A nanobody against a YbjN domain protein

A phenylalanine sits on a strand of the target, a YbjN domain-containing protein from Catalimonadaceae, among valines, serines and a tyrosine that together form the site studied here. All structures and outcomes are computed, and none has been tested by experiment.

Target sequence, possibly a single domain: MDLLQFLQNLAEELEGSFSEYDEHTSVIVVPMKDGRFQSVQGKIHSLDDQDTKMITFTSKVCPYYHQMDLVDFMTENKKMIFSKFTVDNTFIKTEASVFLEFVSDHNKNFLKDMIHEVAEMADKWEHKLTGLDVF

Starting nanobody: QVQLQESGGGLVQAGGSLRLSCAASGSVKNILLMGWYRQAPGKLRELVAAIFKDGKTYYADSVKGRFTISRDNAKNTVYLQMNSLKAEDTAVYYCNALAFIDGDTENYWGQGTQVTVSS

Predicted structure:
Amino acid sequence: MDLLQFLQNLAEELEGSFSEYDEHTSVIVVPMKDGRFQSVQGKIHSLDDQDTKMITFTSKVCPYYHQMDLVDFMTENKKMIFSKFTVDNTFIKTEASVFLEFVSDHNKNFLKDMIHEVAEMADKWEHKLTGLDVF
Amino acid sequence: QVQLQESGGGLVQAGGSLRLSCAASGSVKNILLMGWYRQAPGKLRELVAAIFKDGKTYYADSVKGRFTISRDNAKNTVYLQMNSLKAEDTAVYYCNALAFIDGDTENYWGQGTQVTVSS
Repeated sequence: MDLLQFLQNLAEELEGSFSEYDEHTSVIVVPMKDGRFQSVQGKIHSLDDQDTKMITFTSKVCPYYHQMDLVDFMTENKKMIFSKFTVDNTFIKTEASVFLEFVSDHNKNFLKDMIHEVAEMADKWEHKLTGLDVF
Repeated sequence: QVQLQESGGGLVQAGGSLRLSCAASGSVKNILLMGWYRQAPGKLRELVAAIFKDGKTYYADSVKGRFTISRDNAKNTVYLQMNSLKAEDTAVYYCNALAFIDGDTENYWGQGTQVTVSS
């Protein structure tokens, strides 16, 4: 089973949908509570040795600004199982990475739970921080 | 960027039918999900139905069996067929698209179309 077929099957098990954006980037959209949907981006990249490939799953939480207090996010990281909140240049995200060779039927349940946590924690904290019930 | 043009709202008798349309333009190949939400006066906006790029559909419990979401890929248009309409279906109906553009996802909304169900 190739990678794209596997991710599509995994998205189906999450009751969501898989879309390939390019050779290295895919998106899984996962249904959440209250009619919300959360996207998880999967991005393939190589480590320095060229032979080792990783896939990183991320989901967007909220914009980052430099005076933001990050302690609540760091405290929540201690409780999360598969993923962590991270900061990039512009956003707080949930994130988990695995070696690409780990993406297989043998590890399907782990990958499903990991991707679900990435989506669910991003959705939960985005909703908590915005307080918007109308979107 | 994605633009959404809604049509098909109006006044209808209870038990009647309406069909809403939402035409998408712009970066339509980047759309992951399209759907319909509604907002009645004094209530929060709620999901009505959604359709994924791969054709999978979702419905709110309140509309299951009465409403059908569908898509015409040639026209980049999503439809909501609303049958057996009830007074509680009265609301402004909004088209929504979730799109992946420039490495990020974003929601786009239509202007809304009024549906009024009279007894």

Numbering is sequential along each chain, not by an antibody scheme. Substitutions are always the binder's, and the residues they touch are the target's. The starting design is the first running best.

Problem: Binder L32 in CDR1 rests on target V27 and V29, and D54 in CDR2 hydrogen-bonds to S17. If L32V and D54T are made, does predicted binding suffer?

Solution: Yes. V32 only grazes S19 and V29, and T54 loses the hydrogen bond. Valine may be too short to cover the hydrophobic pair, though either substitution could be responsible.

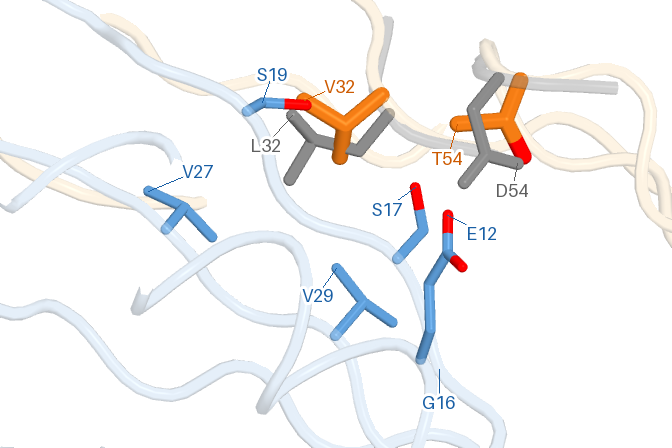
L32V and D54T near target S17, V27 and V29, with old side chains gray, new ones orange and target residues blue. The close-ups each come from a single predicted structure, whose polar contacts are dashed; the discussion ignores those that don't recur across predictions.

Problem: In CDR2, F52 covers target G16, S17, V29 and F37, K53 brushes S19, and Y58 touches P31 and bonds to E15's backbone. Is the F52Y, K53T, Y58W mutant predicted to hold on as well?

Solution: No, less well. Y52 and T53 change little, but W58 shifts to G35 and F37, and binder Y37 loses its bond to G35's backbone. The bulky tryptophan may disturb this edge.

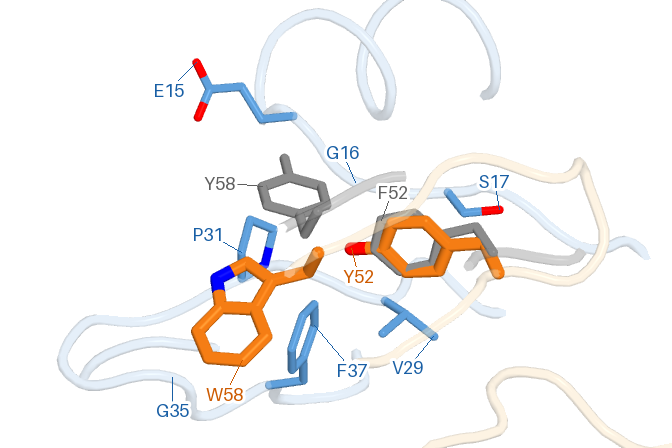
F52Y and Y58W near target E15, P31, G35 and F37.

Problem: In CDR3, F100 lies against target Y21, T25, V27 and Q41, and D104 forms a salt bridge with K60. What do F100Y and D104S, together with F52Y, do to predicted affinity?

Solution: They leave it about unchanged. Y52 hydrogen-bonds to E15's backbone, Y100 to Q41 and S104 to K60. These gains may offset losses that include the salt bridge.

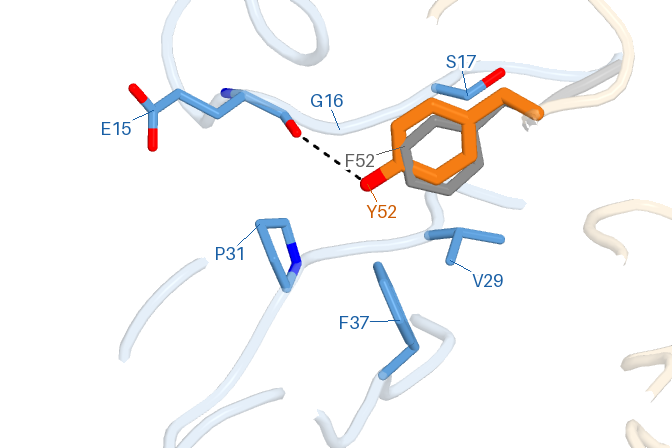
F52Y near target E15, G16, S17 and F37.

Problem: In CDR2, A50 touches target F37, while Y58 meets E15 and P31. Is the A50L, Y58I mutant predicted to bind more or less avidly than the running best?

Solution: Far less avidly. Both new side chains press on F37, while binder L33 leaves it and binder Y37 loses its bond to G35. Leucine may crowd a space suited to alanine.

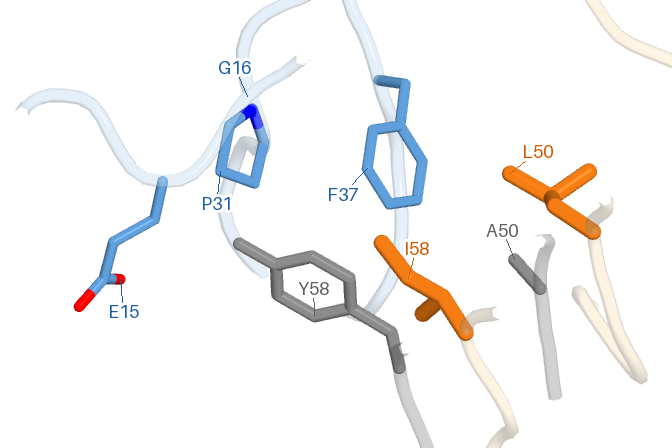
A50L and Y58I near target P31 and F37.

Problem: K56 in CDR2 skims target E12, E15 and G16, beside Y58 on E15 and P31. Would the K56H, Y58Q mutant be predicted to bind better or worse?

Solution: Neither; about the same. H56 lies on G16 and S17 and bonds to G16's backbone, perhaps compensating as Q58 trades the tyrosine's contacts for F37.

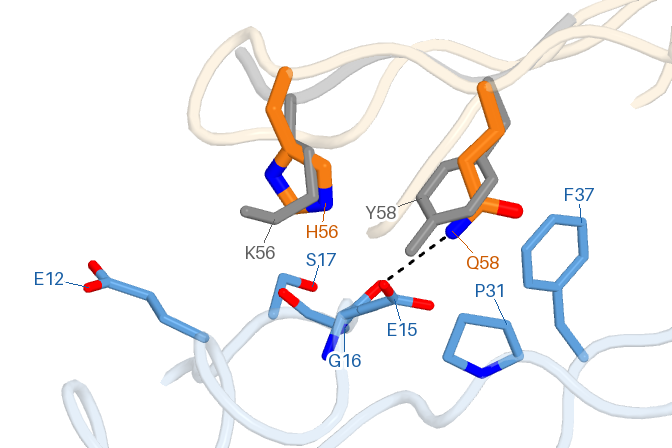
K56H and Y58Q near target E15, G16, S17 and F37.

Problem: T105 in CDR3 hydrogen-bonds to target S39 and, through its backbone, to K60; K56 makes only glancing contact. With K56N and T105W, would the modelled binder hold on more firmly?

Solution: No, far less firmly, and no reliable bound arrangement emerges. Tryptophan probably cannot fit where a small hydroxyl side chain meets the strand, although K56N is not tested alone.

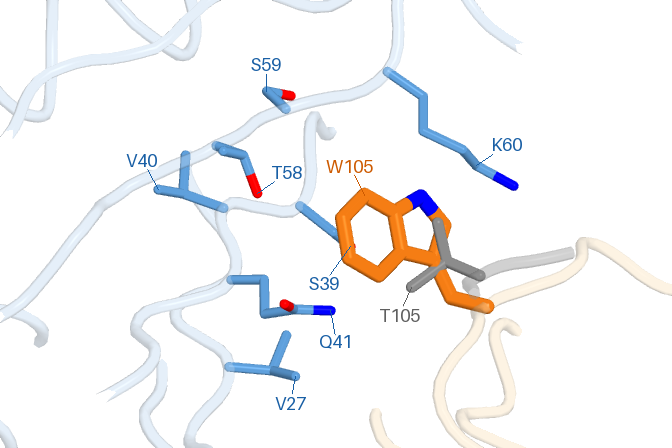
T105W near target S39, Q41 and K60.

Problem: N30 in CDR1 grazes target Y21, and F52 covers G16, S17, V29 and F37. If N30W and F52Y are made, does predicted binding suffer?

Solution: No, it improves, and this mutant becomes the running best. W30 lies against E20 and Y21, while Y52 bonds to E15's backbone in place of binder Y58. Either the added surface or the new bond could help.

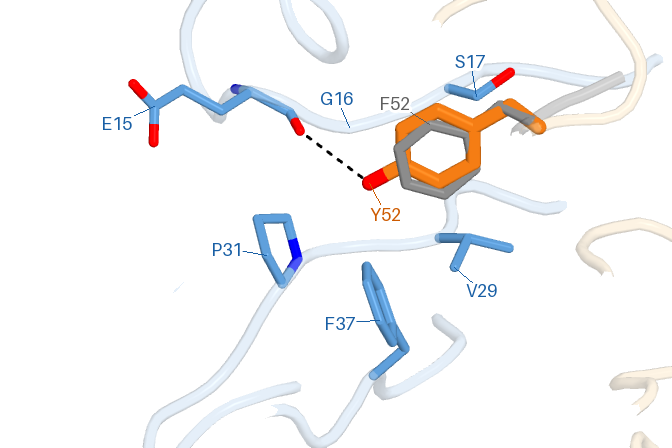
F52Y near target E15, G16, S17 and V29.

Problem: M34 in CDR1 has no lasting target contact, and Y52 bonds to target E15. Is the M34T, Y52F mutant predicted to hold on as well?

Solution: Yes, about as well, so the running best stands. T34 also stays clear, and F52 keeps the packing without the bond, suggesting that the ring matters more than its hydroxyl.

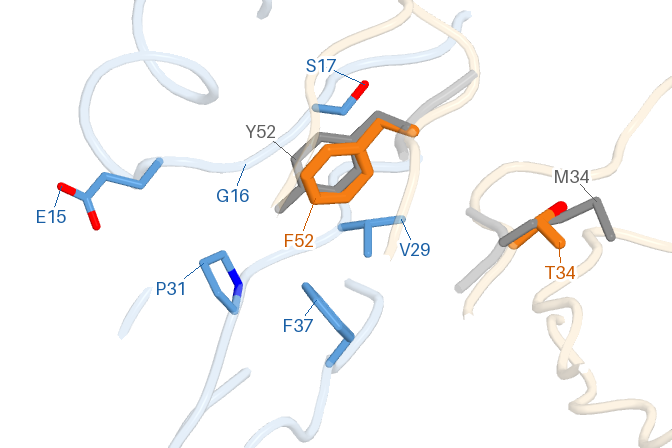
Y52F and M34T, with target E15, V29 and F37.

Problem: W30 touches target E20 and Y21, F100 touches Y21, V27 and Q41, and G103's backbone bonds to Q41. What do W30F, F100W and G103M do to predicted affinity?

Solution: They leave it much the same. F30 meets S19 and Y21, W100 adds T25, and M103 reaches Y21 and T25. This region seems to accept bulk without necessarily rewarding it.

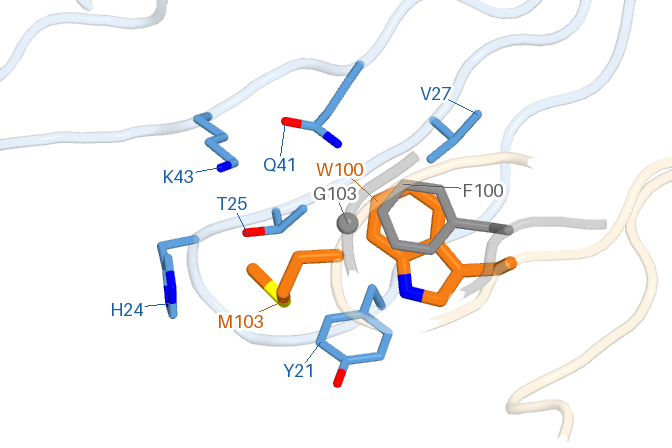
F100W and G103M near target Y21, T25 and Q41.

Problem: In CDR3, G103 offers only its backbone to target Q41, and T105 bonds to S39 and K60. Is the G103Y, T105S mutant predicted to bind more or less avidly?

Solution: More avidly, making it the running best. Y103 lies on Y21 and T25 and hydrogen-bonds to D22, S105 keeps threonine's bonds, and binder D102's backbone now bonds to Y21. A ring with a polar tip plausibly suits this spot, though the two substitutions share the credit.

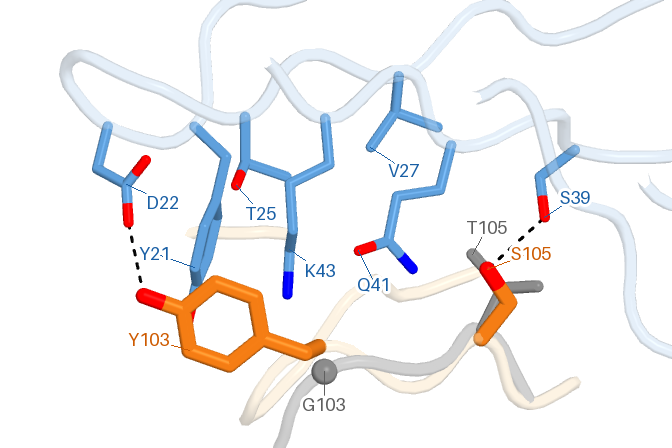
G103Y and T105S near target Y21, D22, T25 and S39.

Problem: L32 covers target V27 and V29, D54 now just brushes S17, and Y103 engages Y21, D22, T25 and Q41. Would the L32Y, D54S, Y103M mutant be predicted to bind better or worse?

Solution: Far worse. Y32 leaves V29 for S19, S54 remains marginal, and M103 keeps the packing but loses the bonds to D22 and Q41. Poorer valine coverage and missing bonds may both contribute.

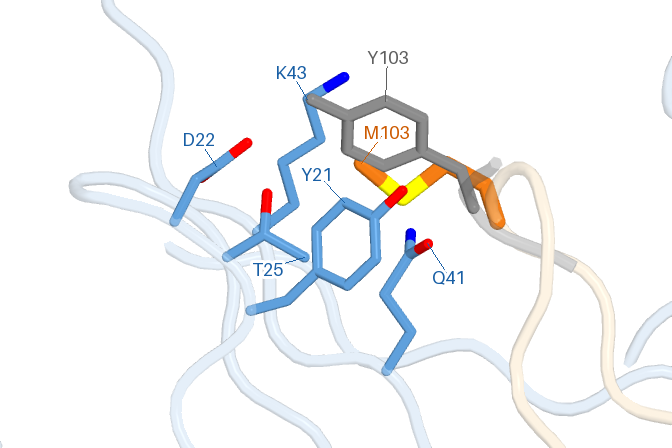
Y103M near target Y21, D22, T25 and Q41.

Problem: L32 spans the target's two valines, while in CDR3 I101 skims Y21 and D102's backbone bonds to it. With L32V, I101G and D102L, would the modelled grip be firmer?

Solution: No, much weaker. V32 loses V27, G101 still skims Y21, and L102 leans on Y21 with its backbone bond moved to Q41. Binder Y103 loses Y21 and D22, suggesting an unsettled loop.

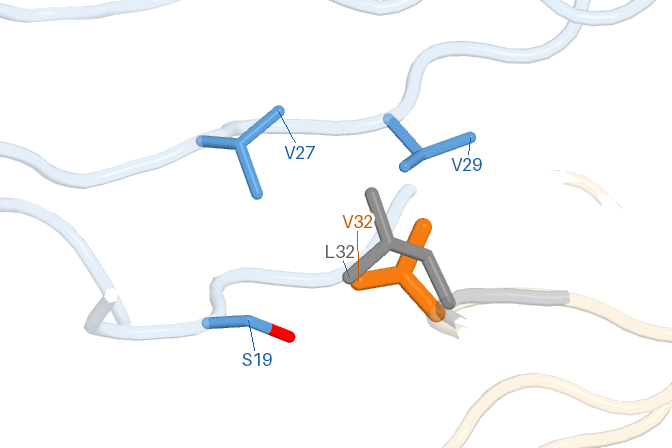
L32V near target S19, V27 and V29.

Problem: L33 in CDR1 touches target F37, F100 lies among Y21, T25, V27 and Q41, and N107 in CDR3 has no regular partner. If L33V, F100Y and N107F are made, does predicted binding suffer?

Solution: Yes. F107 reaches F37, D133 and V134, while V33 barely meets F37 and binder Y58 leaves it. Y100 bonds to Q41 as binder Y103 loses that bond. The added ring may disrupt packing around F37.

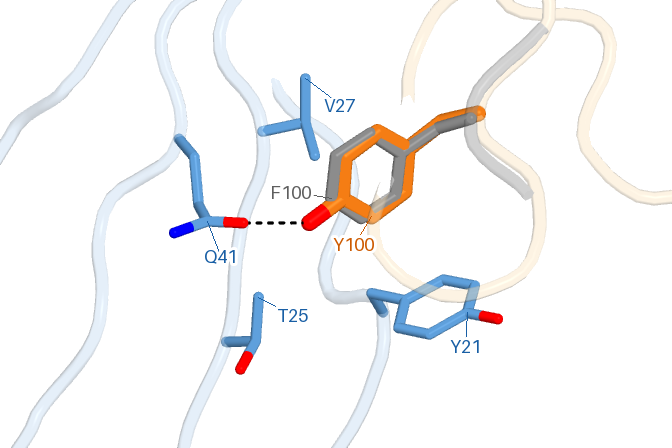
F100Y near target Y21, T25, V27 and Q41.

Problem: K56 now forms a salt bridge with target E12, Y58 rests on P31 and F37, and Y103 engages Y21, D22 and T25. Is the K56Y, Y58D, Y103T mutant predicted to hold on as well?

Solution: No, far less well. Y56 loses contact, D58 hardly reaches F37, and T103 keeps only a backbone bond to Q41. Binder D104's bridge moves from K60 to K93. The losses probably add up.

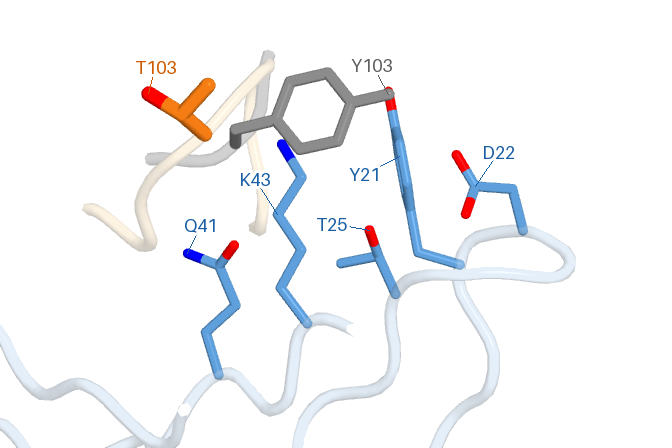
Y103T near target Y21, D22, T25 and Q41.

Problem: L33 touches target F37, and F100 covers Y21, T25, V27 and Q41. What do L33F and F100D do to predicted affinity?

Solution: They lower it greatly. F33 still meets F37, but D100 retains only Y21. A short, charged side chain is probably a poor replacement for a ring on this partly hydrophobic patch.

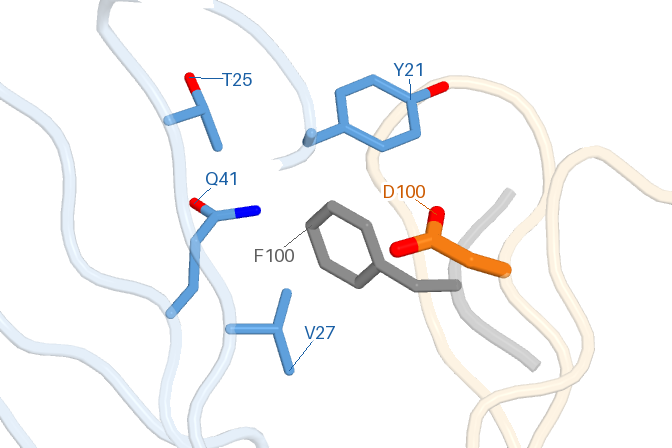
F100D near target Y21, T25, V27 and Q41.

Problem: W30 lies on target E20 and Y21, L33 on F37, and Y58 on P31 and F37. Is the W30G, L33V, Y58I mutant predicted to bind more or less avidly?

Solution: More avidly, and it becomes the running best. G30 makes no lasting contact, while V33, I58 and now binder L98 all touch F37. Smaller side chains may fit better around that ring, but the contacts do not fully explain the gain. L33V and Y58I each appeared in a losing mutant, so context evidently matters.

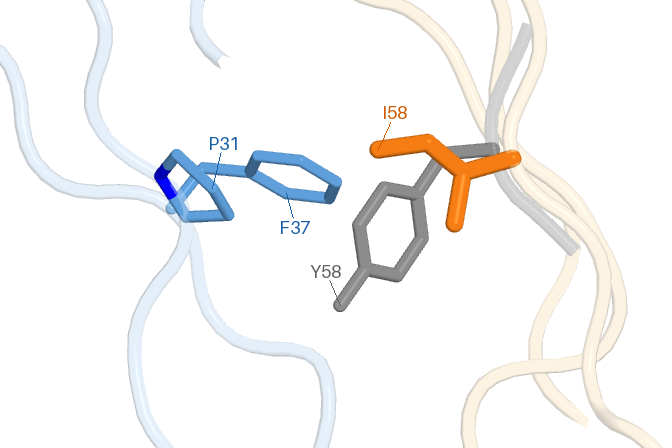
Y58I near target P31 and F37.

This mutant is the overall best, with a confidently modelled interface and predicted binding far better than the start. It carries N30G, L33V, F52Y, Y58I, G103Y and T105S.

Final nanobody: QVQLQESGGGLVQAGGSLRLSCAASGSVKGILVMGWYRQAPGKLRELVAAIYKDGKTIYADSVKGRFTISRDNAKNTVYLQMNSLKAEDTAVYYCNALAFIDYDSENYWGQGTQVTVSS

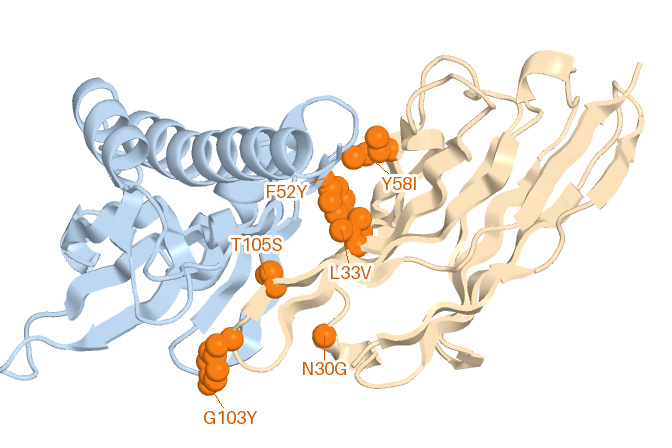
The final complex, with the target pale blue, the binder pale orange and side chains that differ from the start as orange spheres.

The predictions favor surrounding target F37 with modest hydrophobic side chains, here binder V33, L47, A50, I58 and L98, plus phenylalanine or tyrosine at 52. They favor leucine at binder 32 across target V27 and V29, and an aromatic ring at 100 against Y21 and V27. Tyrosine suits binder 103, where it reaches target D22, and a small hydroxyl side chain suits 105, opposite S39. Binder Y37 bonds to target G35 and D104 pairs with K60, while position 30 needs no large side chain.

They disfavor mutants with added bulk at binder 50 or 105, aspartate at 58 or 100, or replacements for L32 or Y103. Because substitutions always came in groups, each of these preferences is an inference.